# Minibinder swaps against a DUF4417 domain-containing protein

The target is a DUF4417 domain-containing protein from the Terrabacteria group.

Target sequence: MHFYEFDYLFERVWRDPRRYLPILRRFNGVILPDFSVYRDMPLVMQLWNIYRSRAIGFWLQANGVEVIVNVRWGDRRTYRVCCDGAPKGGVIAVGTVGAVQSTEDRLFFAEGLAVVVRRLDPKAIVVYGSAPEEIFGRYREAGIEIVQFASETSCAHGEVA

Starting binder: NLKDGLKNLAEEILKEIKKIKEDKKKNKKGDDHHFSEKKLKVLQKILKKVLKFYDHFDFDDFMDDFIIDDQ

All structures and binding changes here are computed, not measured in the lab.

## Trial 1: Asn8His/Phe35Ile/Asp64Glu/Ile67Met

The starting binder is the first reference. Its Asn8 touches target Asp84, Phe35 covers Val44 and Met45, Asp64 pairs with Arg18, and Ile67 meets Trp14 and Pro17. Computationally, the variant binds comparably, so the reference stays. Glu64 keeps the salt bridge and Met67 the packing, probably because both preserve the original chemistry.

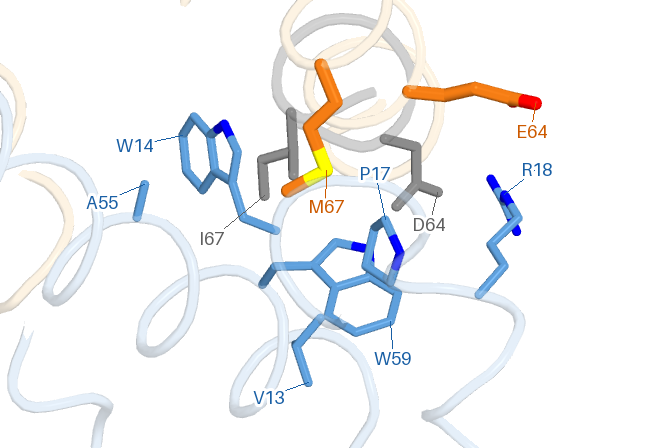
Ile67Met and Asp64Glu near target Trp14, Pro17 and Arg18, with old side chains gray, new ones orange and target residues blue. Here and below, any dashes link polar atoms that lie close in one sampled model; the discussion ignores those that don't recur across predictions.

## Trial 2: Asn8His/Ile13Trp/His34Ala/Asp65Glu

In the binder's first helix, Asn8 touches target Asp84 and Ile13 contacts Leu47, Trp48 and Tyr51. Loop residue His34 meets target Pro42, while Asp65 has no steady partner. Engagement likely fades sharply. Trp13 hydrogen-bonds to the target's Val44 backbone but loses Tyr51, as does binder Leu47, suggesting the indole is too bulky.

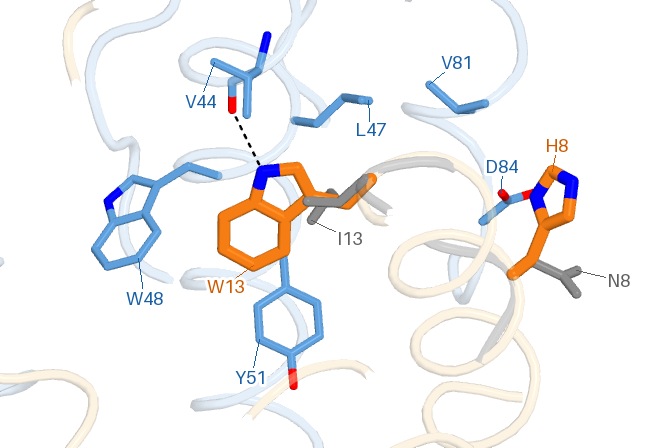
Ile13Trp and Asn8His with target Val44, Trp48, Tyr51 and Asp84.

## Trial 3: Lys3Thr/Phe35Glu/Ile67Glu

Binder Lys3 rests on target Phe58, Phe35 on Val44 and Met45, and Ile67 on Trp14 and Pro17. The swaps make predicted binding weaker. All three positions largely lose contact, and the glutamates probably suit these nonpolar patches poorly.

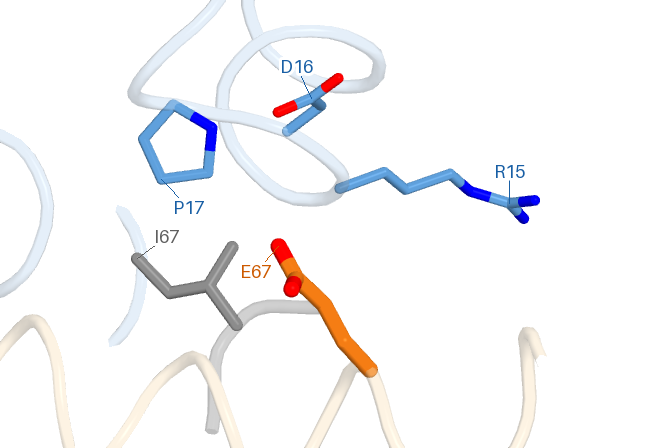
Ile67Glu near target Arg15, Asp16 and Pro17, with the old binder overlaid on the new pose.

## Trial 4: Leu2Tyr/Gly5His/Ile67Tyr

Binder Leu2 nestles among target Arg54, Gly57, Phe58, Gln61 and Gly85. Gly5 grazes target Asp84 and Gly85, and Ile67 meets Trp14 and Pro17. Our model suggests that the swaps severely hinder recognition. No reliable pose emerges, though three added rings could cause crowding.

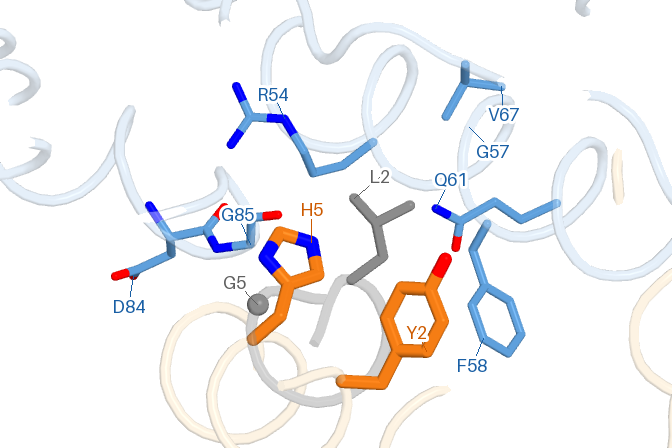
Leu2Tyr and Gly5His overlaid on the reference pose, near target Arg54, Phe58 and Asp84.

## Trial 5: Leu2Phe/Lys3Leu/Gly5Arg/Glu12Trp

Along the binder's first helix, Leu2 and Lys3 share target Phe58, Gly5 skims Asp84 and Gly85, and Glu12 touches Val81. Computationally, the variant binds far less favorably. Its placement is uncertain, and enlarging positions 2 and 5 is again a possible cause.

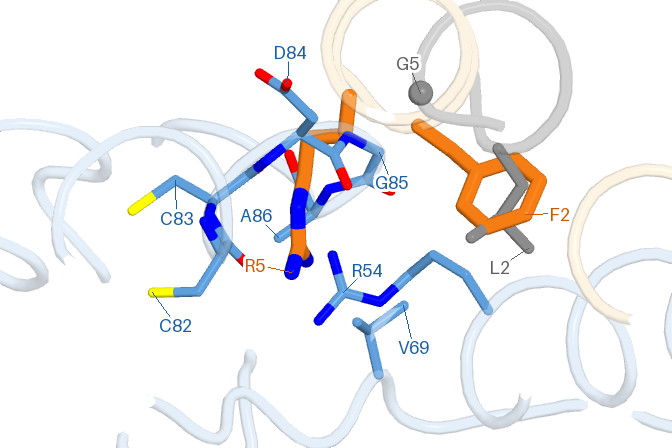
Leu2Phe and Gly5Arg overlaid on the reference pose, near target Arg54, Val69 and Asp84.

## Trial 6: Lys3Gln/Leu6Trp/Phe35Leu

Binder Lys3 touches target Phe58, Leu6 sits among Tyr51, Arg54, Ala55 and Phe58, and Phe35 covers Val44 and Met45. Engagement likely drops steeply. Gln3 and Leu35 keep their partners, while Trp6 hydrogen-bonds to target Tyr51 but loses Arg54. Its size may be the problem, though the contacts hardly explain so large a loss.

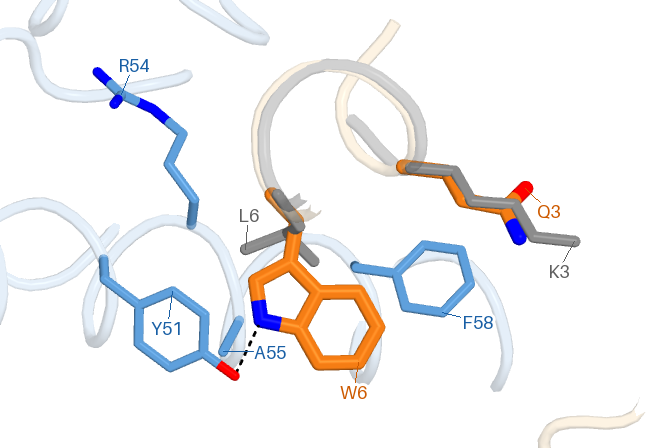
Leu6Trp and Lys3Gln against target Tyr51, Arg54, Ala55 and Phe58.

## Trial 7: Leu2Phe/Leu6Phe/Glu12Tyr/Leu47Phe

Binder Leu2 and Leu6 share target Arg54 and Phe58, Glu12 touches Val81, and the binder's second-helix Leu47 meets target Tyr51. The swaps make predicted binding much weaker. The model cannot place this variant confidently, perhaps because four aromatic rings overfill the interface.

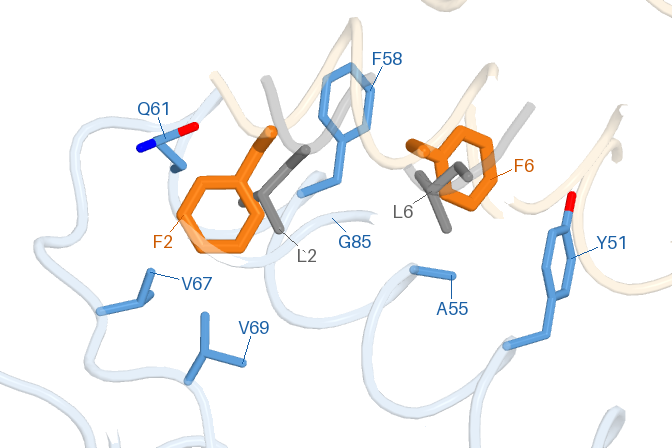
Leu2Phe and Leu6Phe near target Tyr51, Phe58 and Gln61.

## Trial 8: Leu6Gly/Glu12Trp/Asp64Leu/Ile67His

Binder Leu6 lies between target Tyr51 and Phe58, Glu12 touches Val81, Asp64 pairs with Arg18, and Ile67 meets Trp14 and Pro17. Our model suggests that recognition suffers badly. No dependable pose is found. Glycine may loosen the helix and Leu64 cannot form a salt bridge, but neither effect is isolated.

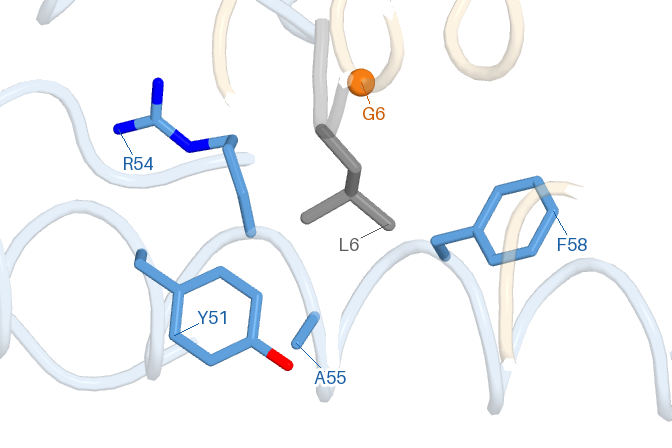
Leu6Gly beside target Tyr51, Arg54, Ala55 and Phe58.

## Trial 9: Leu6Ala/Ile13Thr/Asp64Glu/Ile68Lys

Binder Leu6 and Ile13 share target Tyr51, Asp64 pairs with Arg18, and Ile68 has no steady partner. Computationally, the variant binds on a par with the reference, which stays. Ala6 retains target Tyr51 and Arg54, Thr13 retains Leu47 and Trp48, and the salt bridge disappears. New contacts, including binder Ala10 on target Tyr51, may compensate for the smaller side chains.

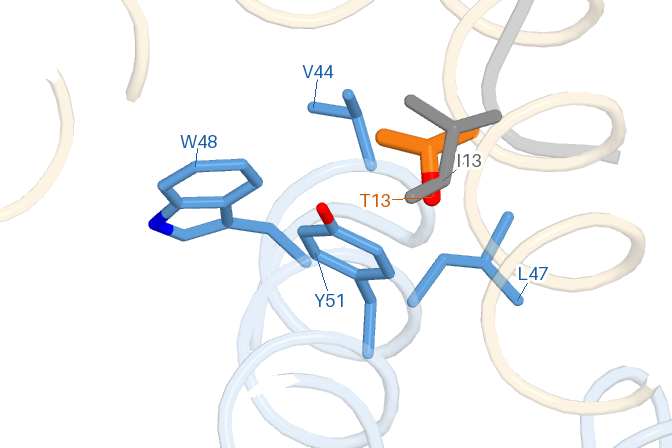
Ile13Thr near target Val44, Leu47, Trp48 and Tyr51.

## Trial 10: Leu43Phe/Asp64Glu/Ile67Met

The binder's second-helix Leu43 touches target Trp48, while third-helix Asp64 pairs with Arg18 and Ile67 meets Trp14 and Pro17. Engagement likely intensifies, and this variant becomes the reference.

Phe43 spans target Met45 and Trp48, Met67 touches Arg15 and Pro17, and Glu64 has no steady partner. Binder Ile17 and Leu40 also reach target Val44. Fuller coverage of this hydrophobic patch is a plausible cause, though Leu43Phe is never tested alone.

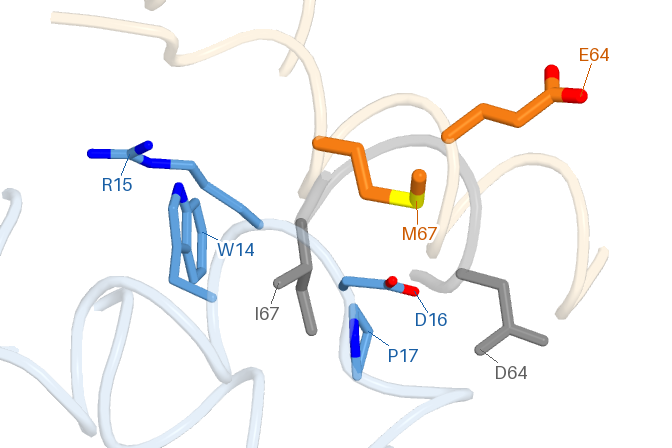
Ile67Met and Asp64Glu near target Trp14, Arg15 and Pro17, with the old binder overlaid on the new pose.

## Trial 11: Glu12Arg/Phe57Met/Phe59Val

In the new reference, Glu12 touches target Val81, loop residue Phe57 meets Phe58, and Phe59 meets Trp59. The swaps make predicted binding no different, so none is kept. Each replacement retains its partner, with Arg12 adding target Leu47 and Val59 adding Ala62. Rings seem unnecessary at 57 and 59.

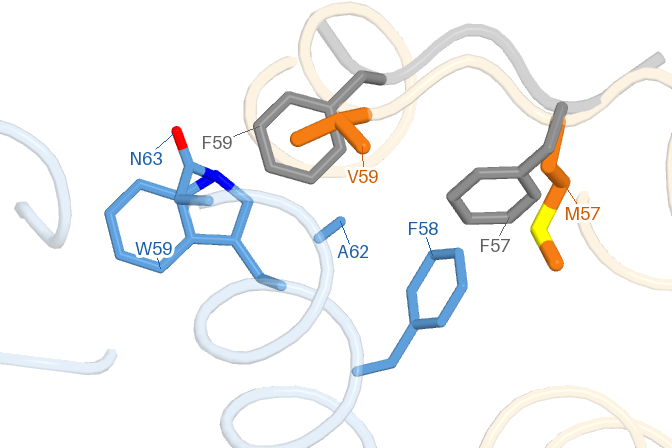
Phe59Val and Phe57Met near target Phe58, Trp59 and Ala62.

## Trial 12: Leu2Ile/Leu6Arg/Phe62Gln

Binder Leu2 and Leu6 share target Arg54 and Phe58, while Phe62 brushes Tyr51. Our model suggests that the swaps hinder recognition. The pose shifts, Ile2 keeps most of its partners, and Arg6 loses target Arg54, possibly through repulsion between like charges.

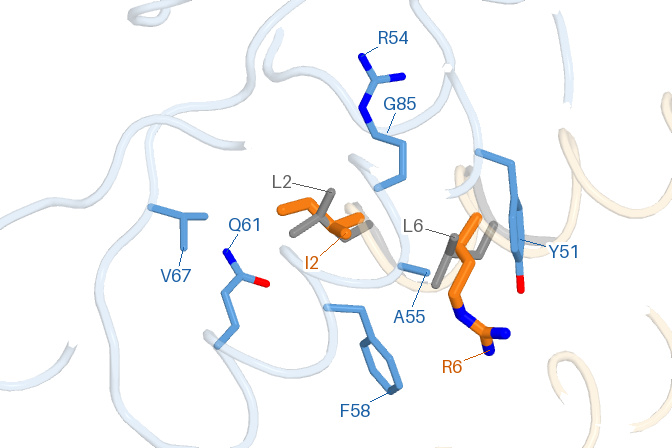
Leu2Ile and Leu6Arg near target Tyr51, Arg54 and Phe58.

## Trial 13: Leu2Ile/Phe62Gln/Phe66Tyr

Binder Leu2 sits by target Arg54, Gly57 and Phe58, Phe62 brushes Tyr51, and Phe66 touches Trp14. Computationally, the variant binds comparably, and the reference stays. Ile2 trades target Gly85 for Val69, while Gln62 and Tyr66 make no steady contact. Tolerance of the two shared swaps here points toward Leu6Arg as the liability in trial 12.

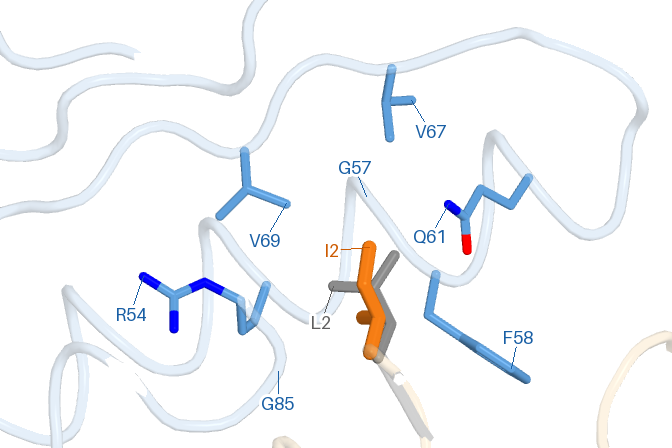
Leu2Ile among target Arg54, Gly57, Phe58 and Val69.

## Trial 14: Glu16Lys/Phe43Ala/Val50Thr/Met67Phe

Binder Glu16 touches target Leu43 and Val44, Phe43 spans Met45 and Trp48, Val50 grazes Tyr51, and Met67 meets Arg15 and Pro17. Engagement likely fades. Lys16 keeps its partners, Thr50 hydrogen-bonds to target Tyr51, and Phe67 moves to Asp16 and Pro17. Ala43 loses target Met45, so thinner hydrophobic coverage may contribute.

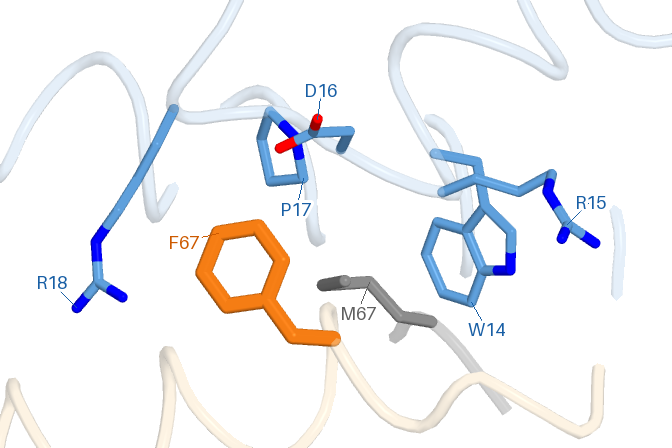
Met67Phe near target Arg15, Asp16 and Pro17.

## Trial 15: Asn8His/Lys28Glu/Asp60Ala/Phe66Leu

Binder Asn8 touches target Asp84, Asp60 forms a salt bridge with Arg18, Phe66 meets Trp14, and loop residue Lys28 has no steady partner. The swaps make predicted binding stronger, and this variant becomes the reference.

His8 keeps target Asp84, while Glu28 and Leu66 make no steady contact. Ala60 and binder Met63 now lie against target Phe58, and binder Glu64 hydrogen-bonds to Trp59. The third helix may be better seated, but no single swap can take the credit.

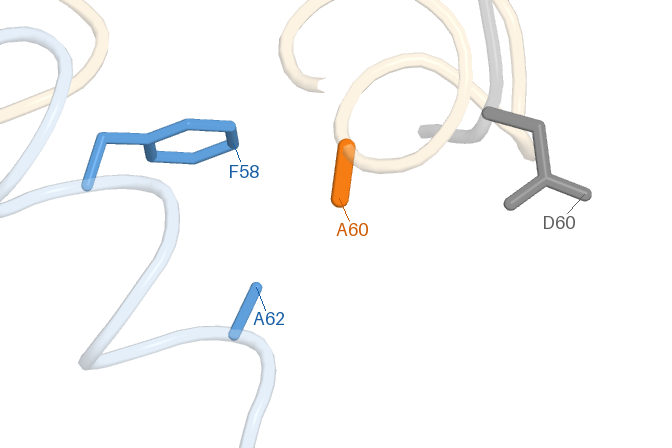
Asp60Ala near target Phe58 and Ala62, with the old binder overlaid on the new pose.

## Trial 16: Leu2Ala/Leu9Glu/Leu40Phe/Asp70Tyr

Binder Leu2 touches target Arg54, Gly57 and Phe58, and Leu9 sits among Ile50, Tyr51, Arg54 and Val81. Leu40 meets target Val44, and Asp70 hydrogen-bonds to Trp14. Our model suggests that recognition is greatly impaired. The pose is unresolved, though placing a carboxylate in Leu9's largely nonpolar site is probably costly.

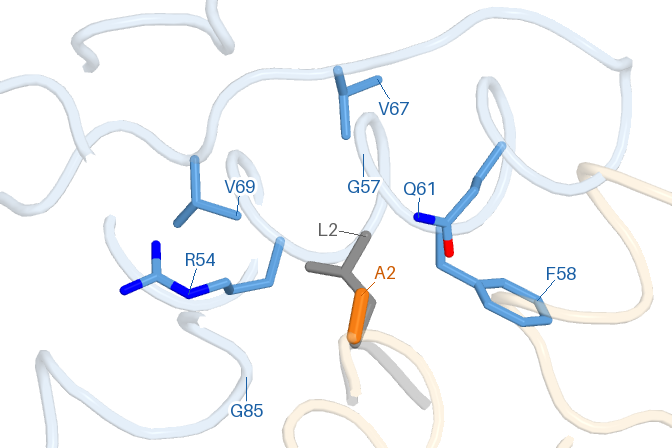
Leu2Ala overlaid on the reference pose, near target Arg54, Gly57 and Phe58.

## Trial 17: Ile17Val/Phe35Ile/Ile68Pro

Binder Ile17 touches target Val44, Phe35 covers Val44 and Met45, and Ile68 skims Trp14, Arg15 and Pro17. Computationally, the variant binds much less favorably. Val17 hardly reaches target Val44, while Ile35 keeps its partners and adds Pro42. Since trial 1 tolerates Phe35Ile, the shortened Val17 or helix-breaking Pro68 seems more suspect.

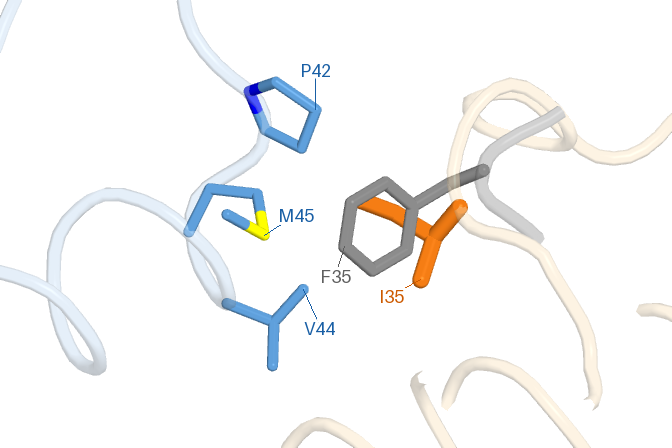
Phe35Ile against target Pro42, Val44 and Met45.

## Trial 18: Leu9Ile/Ile17Val/Asp70Phe

Binder Leu9 contacts target Ile50, Tyr51, Arg54 and Val81, Ile17 touches Val44, and Asp70 hydrogen-bonds to Trp14. Engagement likely falls sharply. Ile9 trades target Ile50 and Val81 for Asp84, Val17 again falls short, and Phe70 hydrogen-bonds to Trp14 through its backbone. Binder Ile46 and Leu47 also lose target Trp48, suggesting looser hydrophobic packing.

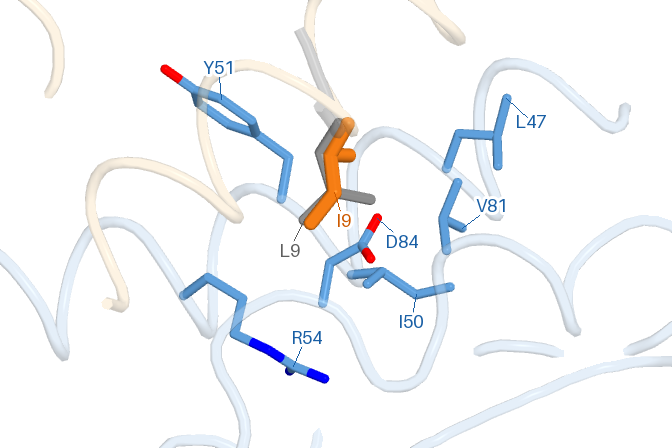
Leu9Ile among target Ile50, Tyr51, Arg54 and Val81.

## The final design

The best design comes from trial 15 and carries Asn8His/Lys28Glu/Leu43Phe/Asp60Ala/Asp64Glu/Phe66Leu/Ile67Met. It is predicted to bind better than the start, with a confidently modelled interface.

Final binder: NLKDGLKHLAEEILKEIKKIKEDKKKNEKGDDHHFSEKKLKVFQKILKKVLKFYDHFDFADFMEDLMIDDQ

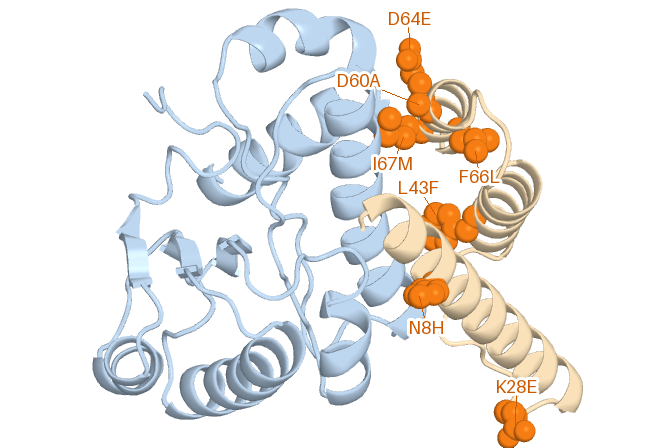
The final complex, with the target pale blue, the binder pale orange and changed side chains as orange spheres.

## What this target wants

The predictions favor aliphatic side chains at binder positions 2, 6, 9 and 13, along the target surface running from Leu47 to Phe58. Leucine suits the first three and isoleucine the last, with Ile2, Ala6 and Thr13 tolerated in combination.

They also favor hydrophobic cover over target Val44, Met45 and Trp48, supplied by binder Ile17, Phe35, Leu40, Phe43, Ile46 and Leu47. In the third helix, small Ala60 and flexible Met63 meet target Phe58, and Met67 reaches Trp14, Pro17 and Trp59. Acidic Glu64 pairs with target Arg18, and Asp70 hydrogen-bonds to Trp14.

Every variant with an aromatic ring at binder position 2, 6, 13, 67 or 70 is predicted to bind worse. So are those with a charge at 6, 9, 35 or 67, Gly6, Val17 or Pro68. These swaps always come in groups, so the reasons to avoid each remain inferences.